An aspartate in a loop between two helices is the most distinctive residue of this site, with a whole run of binder backbone gathered around it. It belongs to the target, a Cro/Cl family transcriptional regulator from Eubacteriales, and the binder is a nanobody.

Target sequence: MLQFNVQALLDKKDKTRYWLVKQMGTDYATVNKICDNASKSVRIDTLERLMKALDCEVQDLFTEE

Starting nanobody: EVQLVESGGGLVQPGGSLRLSCAASGFTFSKYAMSWVRQAPGKGLEWVATIGAKGGYTDYVDSVKGRFTISRDNAKKSLYLQMNSLRAEDTAVYYCAKEDPYRPPVESNYRGQGTLVTVSS

Modelled complex:
Amino acid sequence: MLQFNVQALLDKKDKTRYWLVKQMGTDYATVNKICDNASKSVRIDTLERLMKALDCEVQDLFTEE
Amino acid sequence: EVQLVESGGGLVQPGGSLRLSCAASGFTFSKYAMSWVRQAPGKGLEWVATIGAKGGYTDYVDSVKGRFTISRDNAKKSLYLQMNSLRAEDTAVYYCAKEDPYRPPVESNYRGQGTLVTVSS
Repeated sequence: MLQFNVQALLDKKDKTRYWLVKQMGTDYATVNKICDNASKSVRIDTLERLMKALDCEVQDLFTEE
Repeated sequence: EVQLVESGGGLVQPGGSLRLSCAASGFTFSKYAMSWVRQAPGKGLEWVATIGAKGGYTDYVDSVKGRFTISRDNAKKSLYLQMNSLRAEDTAVYYCAKEDPYRPPVESNYRGQGTLVTVSS
């Protein structure tokens, strides 16, 4: 099952969801859904903002379970 | 039970320095980011600074950048705020806050009783 790997990237970088909310200019509802893998879809612009914030490539944002 | 106890506040002249401490217990300190938040007289809570669980990330509100330094000692379960070049507008009750991943630091349910910092001539 494909899942977001965003929480693991935050933990590796020693960053918080608060930091990510600020970096993306978004809200906690969006970040929490992504980090908790509660979202079934994601906009391409959200992926681009995540890649920029986490300084990573698109494949780094996902993992397989 | 999560307990956070702030200390080190006091009266200081503008340009002076203070070092705040926060003793933590009742949770695995090294697993959580920690923040300082403050409340000036008659105002709401303002986020001041955050440090990551490992101490590798720090961030500050713009008004204190270059003057305040957040640090932690995970072995001593302690959080610190070194405050230099203090200004009258830094007068506030300072609170230590444990990270709640679902909300910002000013909304954390885990804060201590606070320690008063007064910057006055």

Every structure and every effect of a substitution here is inferred from computer prediction, not measured. Numbering is sequential along each chain and follows no antibody scheme.

At the start, the nanobody's CDR2 residues Ala53 to Gly56 hydrogen bond through their backbone to that aspartate, target Asp14. CDR3 reaches target Tyr18, Tyr28, Asn32 and Asp36, and framework Trp47 also leans on target Tyr18. Each mutant is made from the parent sequence, meaning the best nanobody so far.

Q: Binder Tyr57 rests against target Lys15 and Trp19, while binder Arg103 grazes target Tyr28. What does Y57K/R103K do?

A: It is predicted to weaken binding, so the parent sequence stays. Lys103 gains a backbone hydrogen bond to target Tyr28, but Lys57 lies against target Asp14 and Lys15 without reaching Trp19, and binder Gly56 loses its bond to Asp14. Losing the aromatic contact may be the cost, though neither substitution is tested alone.

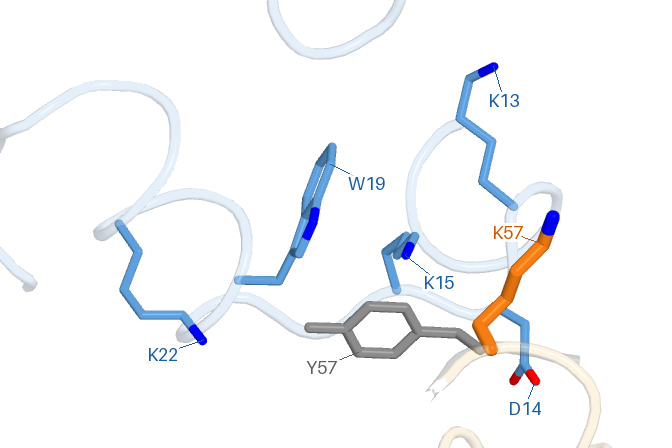
Y57K near target Lys13, Asp14, Lys15, Trp19 and Lys22, with the old side chain gray, the new one orange and target residues blue. Throughout, dashed lines are the polar contacts of just the one model drawn; the text counts only contacts that most of the models share.

Q: Binder Tyr102 lies against target Asn32 and Asp36 and hydrogen bonds to the latter. How does Y102H fare?

A: This mutant is predicted to strengthen binding and becomes the parent sequence. His102 keeps those contacts and adds a backbone hydrogen bond to target Asn32, while binder Pro101 now meets target Arg17. The smaller ring probably lets CDR3 settle closer while still offering the aspartate a partner.

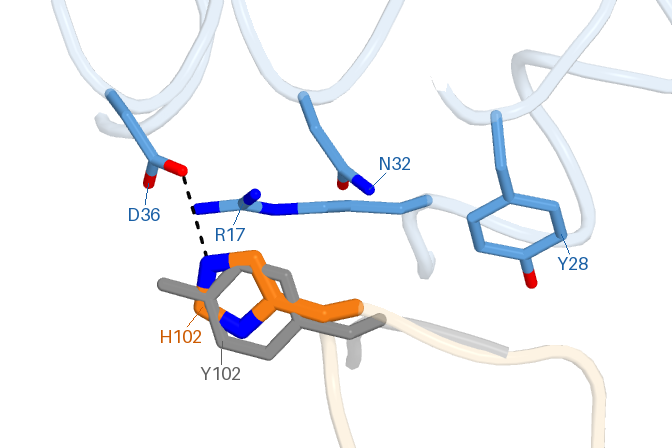
Y102H among target Arg17, Tyr28, Asn32 and Asp36.

Q: Binder Ala53 and Gly55 bond to target Asp14 through their backbone, and binder Pro104 sits against target Tyr18 and Tyr28. What follows from A53R/G55H/P104V?

A: Binding is predicted to weaken greatly, and the mutant is dropped. The nanobody can no longer be placed reliably, so there are no new contacts to read. Crowding around the aspartate or loss of the proline's rigidity could each be responsible.

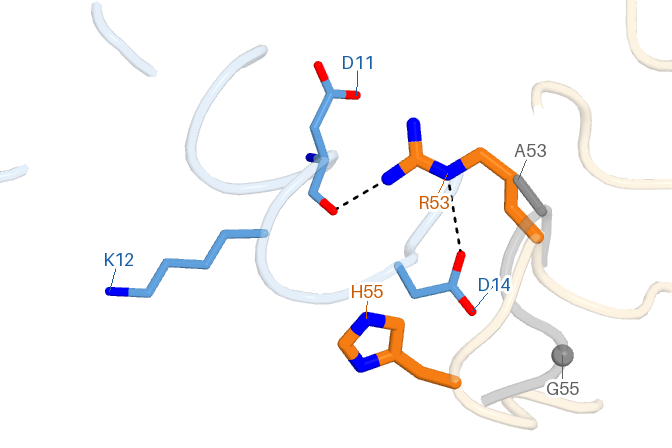
A53R and G55H beside target Asp11, Lys12 and Asp14.

Q: Binder Ala53 has its backbone bond to target Asp14, and binder His102 bonds to target Asn32 and Asp36. What happens with threonine at both, A53T/H102T?

A: The pair is predicted to weaken binding sharply and is not kept. No dependable arrangement of the complex emerges. Threonine branches close to the backbone, so it may strain CDR2 or be too short to reach target Asp36 from CDR3.

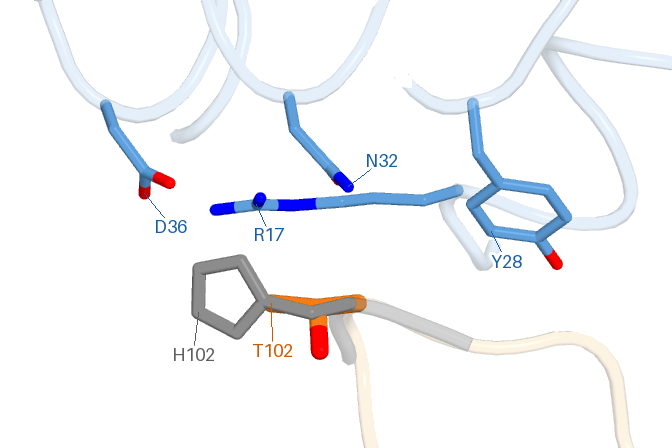
H102T with target Arg17, Tyr28, Asn32 and Asp36.

Q: Like its neighbor Ala53, binder Lys54 bonds to target Asp14 through its backbone. It also leans on that residue and hydrogen bonds to the backbone of target Asp11. What about A53S/K54A?

A: Predicted binding weakens, and the parent sequence stands. Both backbone bonds to target Asp14 survive and Ser53 adds a side-chain bond to it, but Ala54 loses the lysine's other contacts. Those may be worth more than the serine's addition.

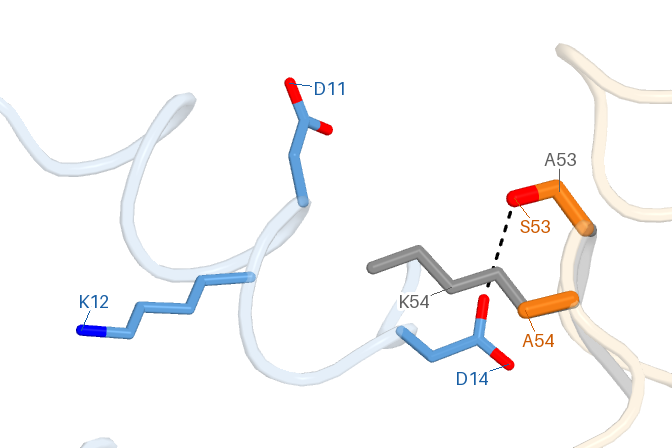
K54A and A53S next to target Asp11, Lys12 and Asp14.

Q: Binder Gly56 offers target Asp14 only a backbone bond, while binder His102 touches and bonds to target Asn32 and Asp36. Where does G56K/H102Q lead?

A: It is predicted to strengthen binding, and both substitutions enter the parent sequence. Lys56 keeps the backbone bond and lays its side chain against target Asp14. Gln102 retains both hydrogen bonds, though it no longer nestles against target Asp36. The added CDR2 contact plausibly helps, but the credit cannot be divided.

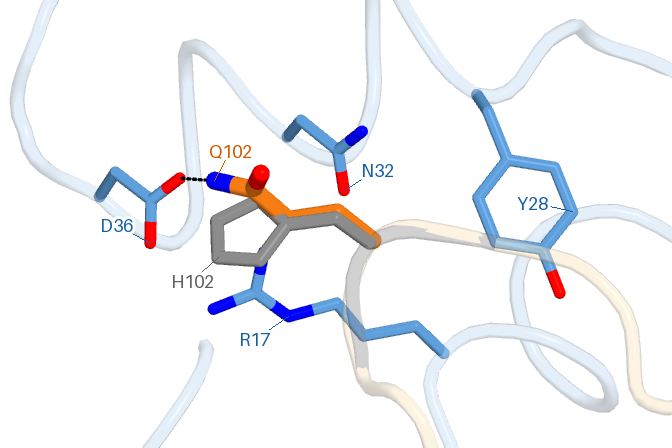
H102Q amid target Arg17, Tyr28, Asn32 and Asp36.

Q: Binder Lys54 engages target Asp11 and Asp14, binder Gln102 bonds to target Asn32 and Asp36, and binder Val106 has no lasting partner. What is the effect of K54D/Q102D/V106Y?

A: A large weakening of binding is predicted, so none is carried forward. The complex is too uncertain to inspect, but both new aspartates would sit near target aspartates, which suggests charge repulsion.

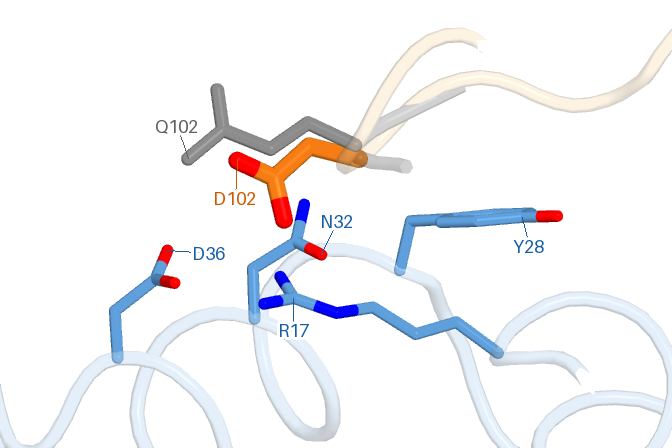
Q102D laid onto the parent sequence's pose, with target Arg17, Tyr28, Asn32 and Asp36.

Q: And Q102D alone, replacing just the binder glutamine that bonds to target Asn32 and Asp36?

A: By itself it is predicted to weaken binding greatly, and it is discarded. Asp102 still touches target Asn32 and forms a salt bridge with target Arg17, but both earlier hydrogen bonds vanish and its negative charge lies close to target Asp36. The salt bridge apparently cannot make up for turning a donor into a repelling group.

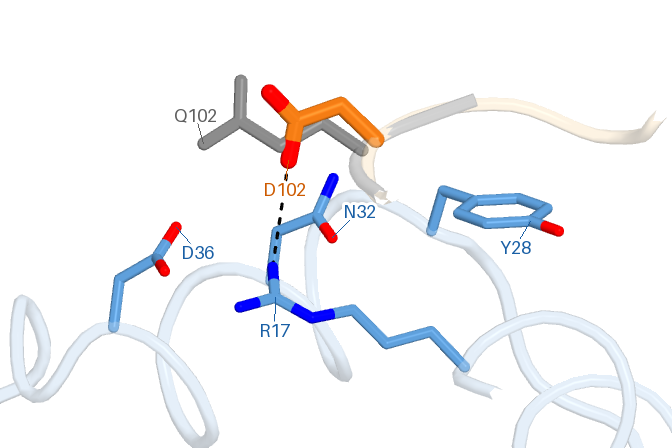
Q102D among target Arg17, Tyr28, Asn32 and Asp36.

Q: Binder Asp59 forms a salt bridge with target Lys22, and binder Pro104 contacts target Tyr18 and Tyr28. How does D59K/P104L compare?

A: Predicted binding is far weaker, with no trustworthy placement, and the parent sequence is retained. Reversing the charge would set lysine against lysine, and leucine would loosen the loop, so either could contribute.

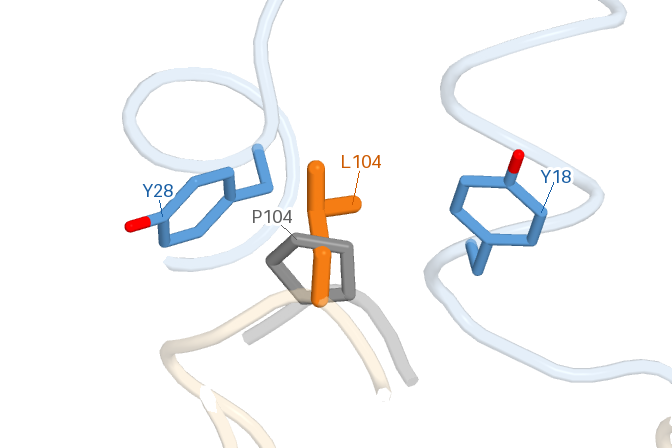
P104L beside target Tyr18 and Tyr28.

Q: Binder Ala33, in CDR1, just brushes target Thr16, and binder Gly55 gives target Asp14 a backbone bond. What does A33V/G55S bring?

A: These small additions are predicted to weaken binding severely and are left behind. Without a settled complex, contacts cannot explain why. There may be little room for valine, or the CDR2 turn may prefer glycine to serine.

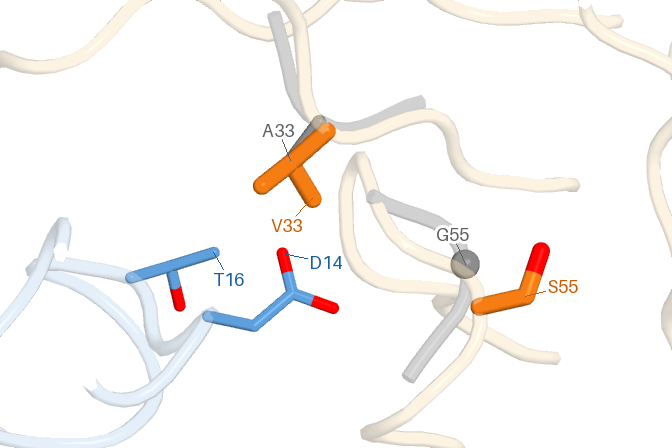
G55S and A33V near target Asp14 and Thr16.

Q: Binder Gly52 skims target Asp14, while binder Pro101 and Pro105 rest on target Arg17 and Tyr18, respectively. What comes of G52Y/P101D/P105Y?

A: The mutant is predicted to weaken binding greatly and is set aside. Its position on the target is unresolved. Adding two large rings while removing two prolines could reshape both loops, but no single cause is isolated.

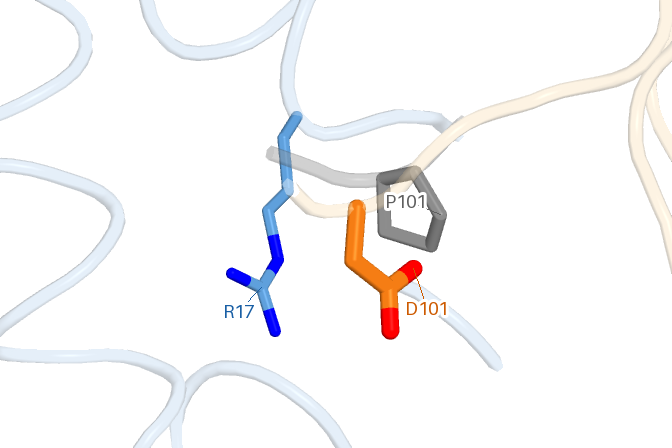
P101D laid onto the parent sequence's pose, with target Arg17.

Q: Binder Lys56 and Tyr57 both now touch target Asp14 and bond to it through their backbone, with the tyrosine also against target Lys15 and Trp19. Binder Gln102 bonds to target Asn32 and Asp36. What does K56Q/Y57F/Q102R do?

A: Binding is predicted to strengthen, making this the parent sequence. Gln56 and Phe57 preserve their predecessors' contacts, so the tyrosine's hydroxyl seems dispensable. Arg102 keeps the contacts with target Asn32 and forms a salt bridge with target Asp36, despite lying near the positive target Arg17. That bridge is a likely contributor, although three substitutions arrive together.

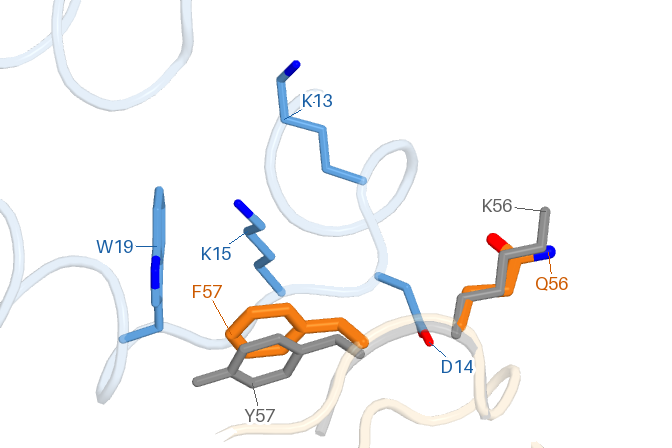
Y57F and K56Q with target Lys13, Asp14, Lys15 and Trp19.

Q: Binder Thr50 lightly contacts target Thr16 and Tyr18, binder Gly52 grazes target Asp14, and binder Arg102 pairs with target Asp36. What about T50L/G52K/R102D?

A: It is predicted to weaken binding drastically and is not adopted. No reliable complex is modelled. Aspartate at 102 is already unfavorable alone and may suffice to explain this, though added bulk at 50 and 52 could also matter.

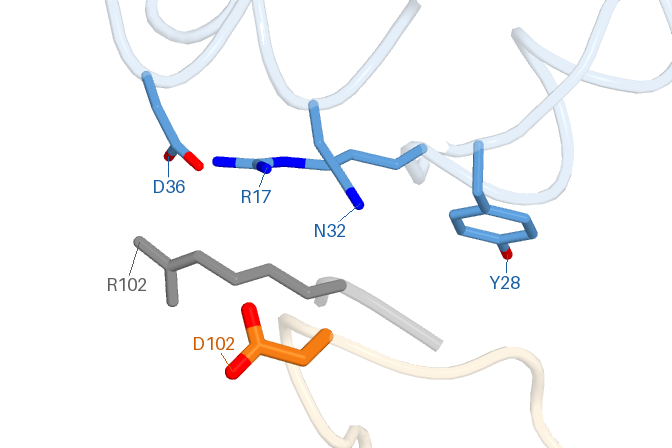
R102D laid onto the parent sequence's pose, with target Arg17, Tyr28, Asn32 and Asp36.

Q: Binder Gly55 has a backbone bond to target Asp14, and binder Pro101 lies against target Arg17. How do two arginines, G55R/P101R, fare?

A: Predicted binding is about unchanged, so the parent sequence stays. Arg55 keeps the backbone bond, showing that glycine is not essential for it. Arg101 gains a salt bridge with target Asp11 but touches the like-charged target Arg17, and binder Phe57 loses its bond to target Asp14. Gains and losses may cancel.

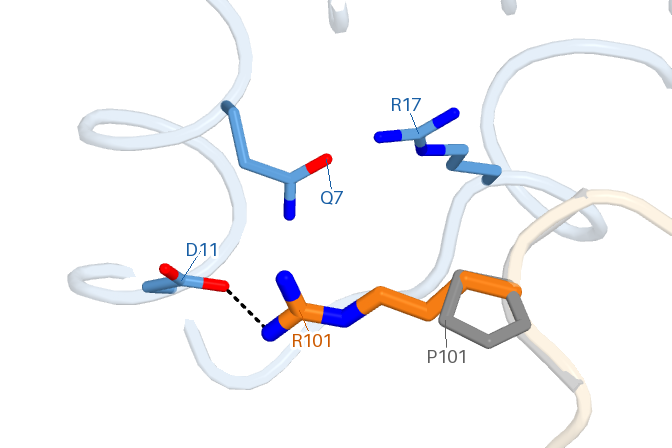
P101R near target Gln7, Asp11 and Arg17.

Q: Binder Pro104 sits against target Tyr18 and Tyr28. What if it becomes a tyrosine too, in P104Y?

A: The substitution is predicted to weaken binding and is not kept. Tyr104 touches the same two rings, so the contacts alone do not explain the loss. Proline's compact shape or its restraint on the backbone may be what counts.

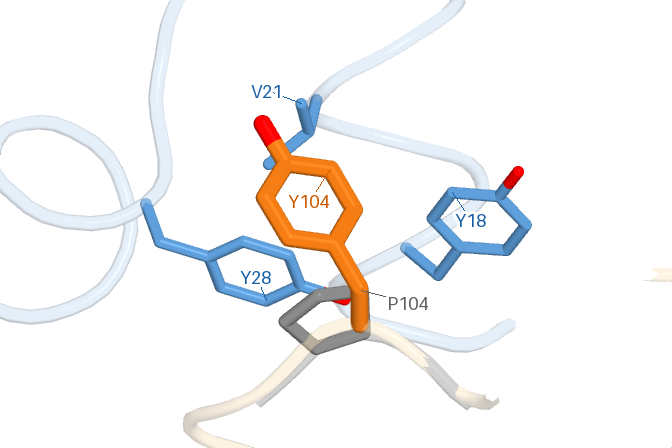
P104Y beside target Tyr18, Val21 and Tyr28.

Q: With binder Gly55 bonded to target Asp14 and binder Pro104 against the same target tyrosines, what results from G55H/P104M?

A: Binding is predicted to weaken greatly, leaving the placement uncertain and the parent sequence intact. Every mutant lacking Pro104 does poorly, which casts suspicion on the methionine, but His55 is never tested alone and may share the blame.

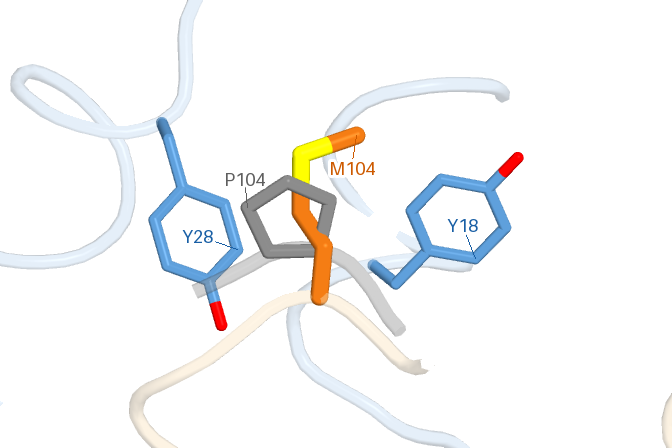
P104M with target Tyr18 and Tyr28.

Q: Binder Arg103 by now makes a backbone hydrogen bond to target Tyr28. What is the effect of R103L?

A: Binding is predicted to stay much the same, and the parent sequence keeps its arginine. Leu103 loses the bond and only brushes target Tyr28, suggesting that neither this bond nor the positive charge contributes much.

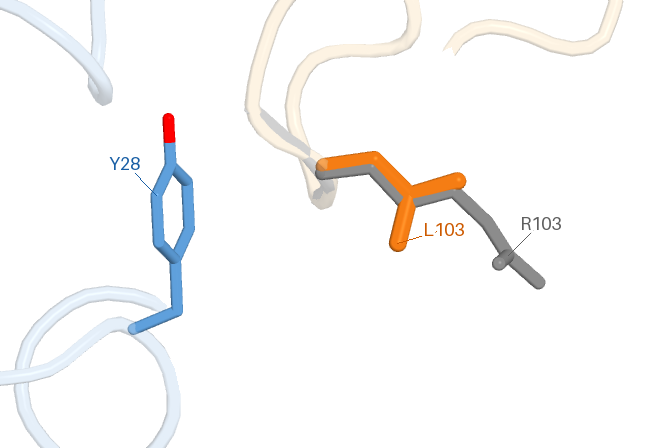
R103L next to target Tyr28.

Q: Binder Pro101 meets target Arg17, binder Pro104 meets target Tyr18 and Tyr28, and binder Pro105 also meets Tyr18. What happens with P101A/P104L/P105R?

A: This is predicted to weaken binding steeply, and the mutant is rejected. It has no well-defined position on the target. Removing all three prolines probably costs CDR3 the shape that fits against the tyrosines.

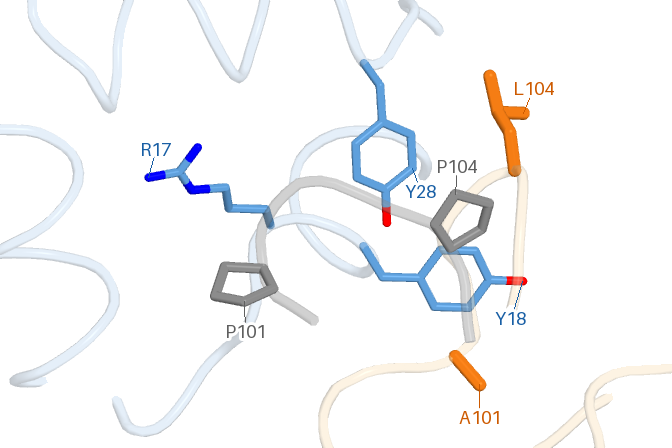
P104L and P101A laid onto the parent sequence's pose, with target Arg17, Tyr18 and Tyr28.

The best design overall carries G56Q/Y57F/Y102R relative to the start. It is predicted to bind far more strongly, and its interface is modelled with confidence.

Final nanobody: EVQLVESGGGLVQPGGSLRLSCAASGFTFSKYAMSWVRQAPGKGLEWVATIGAKGQFTDYVDSVKGRFTISRDNAKKSLYLQMNSLRAEDTAVYYCAKEDPRRPPVESNYRGQGTLVTVSS

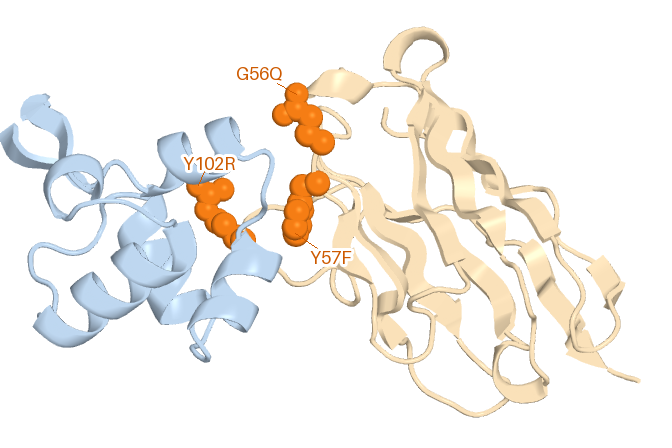
The final complex, with the target pale blue, the binder pale orange and side chains that differ from the start as orange spheres.

The predictions favor a binder that surrounds target Asp14 with backbone hydrogen bonds from positions 53 to 57. Within that stretch they favor a small Ala53, a Lys54 that reaches the backbone of target Asp11 and Lys12, a long polar side chain at 56, and an aromatic ring at 57 against target Lys15 and Trp19. Binder Asp59 supplies a partner for target Lys22. These preferences come from combined substitutions and remain tentative.

The evidence is most direct in CDR3. Binder position 102 does best with a hydrogen bond donor that reaches target Asp36 while its backbone bonds to target Asn32: histidine, glutamine or, in the best design, arginine. Proline is favored at 104, where it joins binder Pro105 and Trp47 around target Tyr18, whereas 103 accepts leucine as readily as arginine. The predictions argue against a negative charge at 102, against replacing Pro104 and, less certainly, against added bulk at binder positions 33, 50, 52 and 53.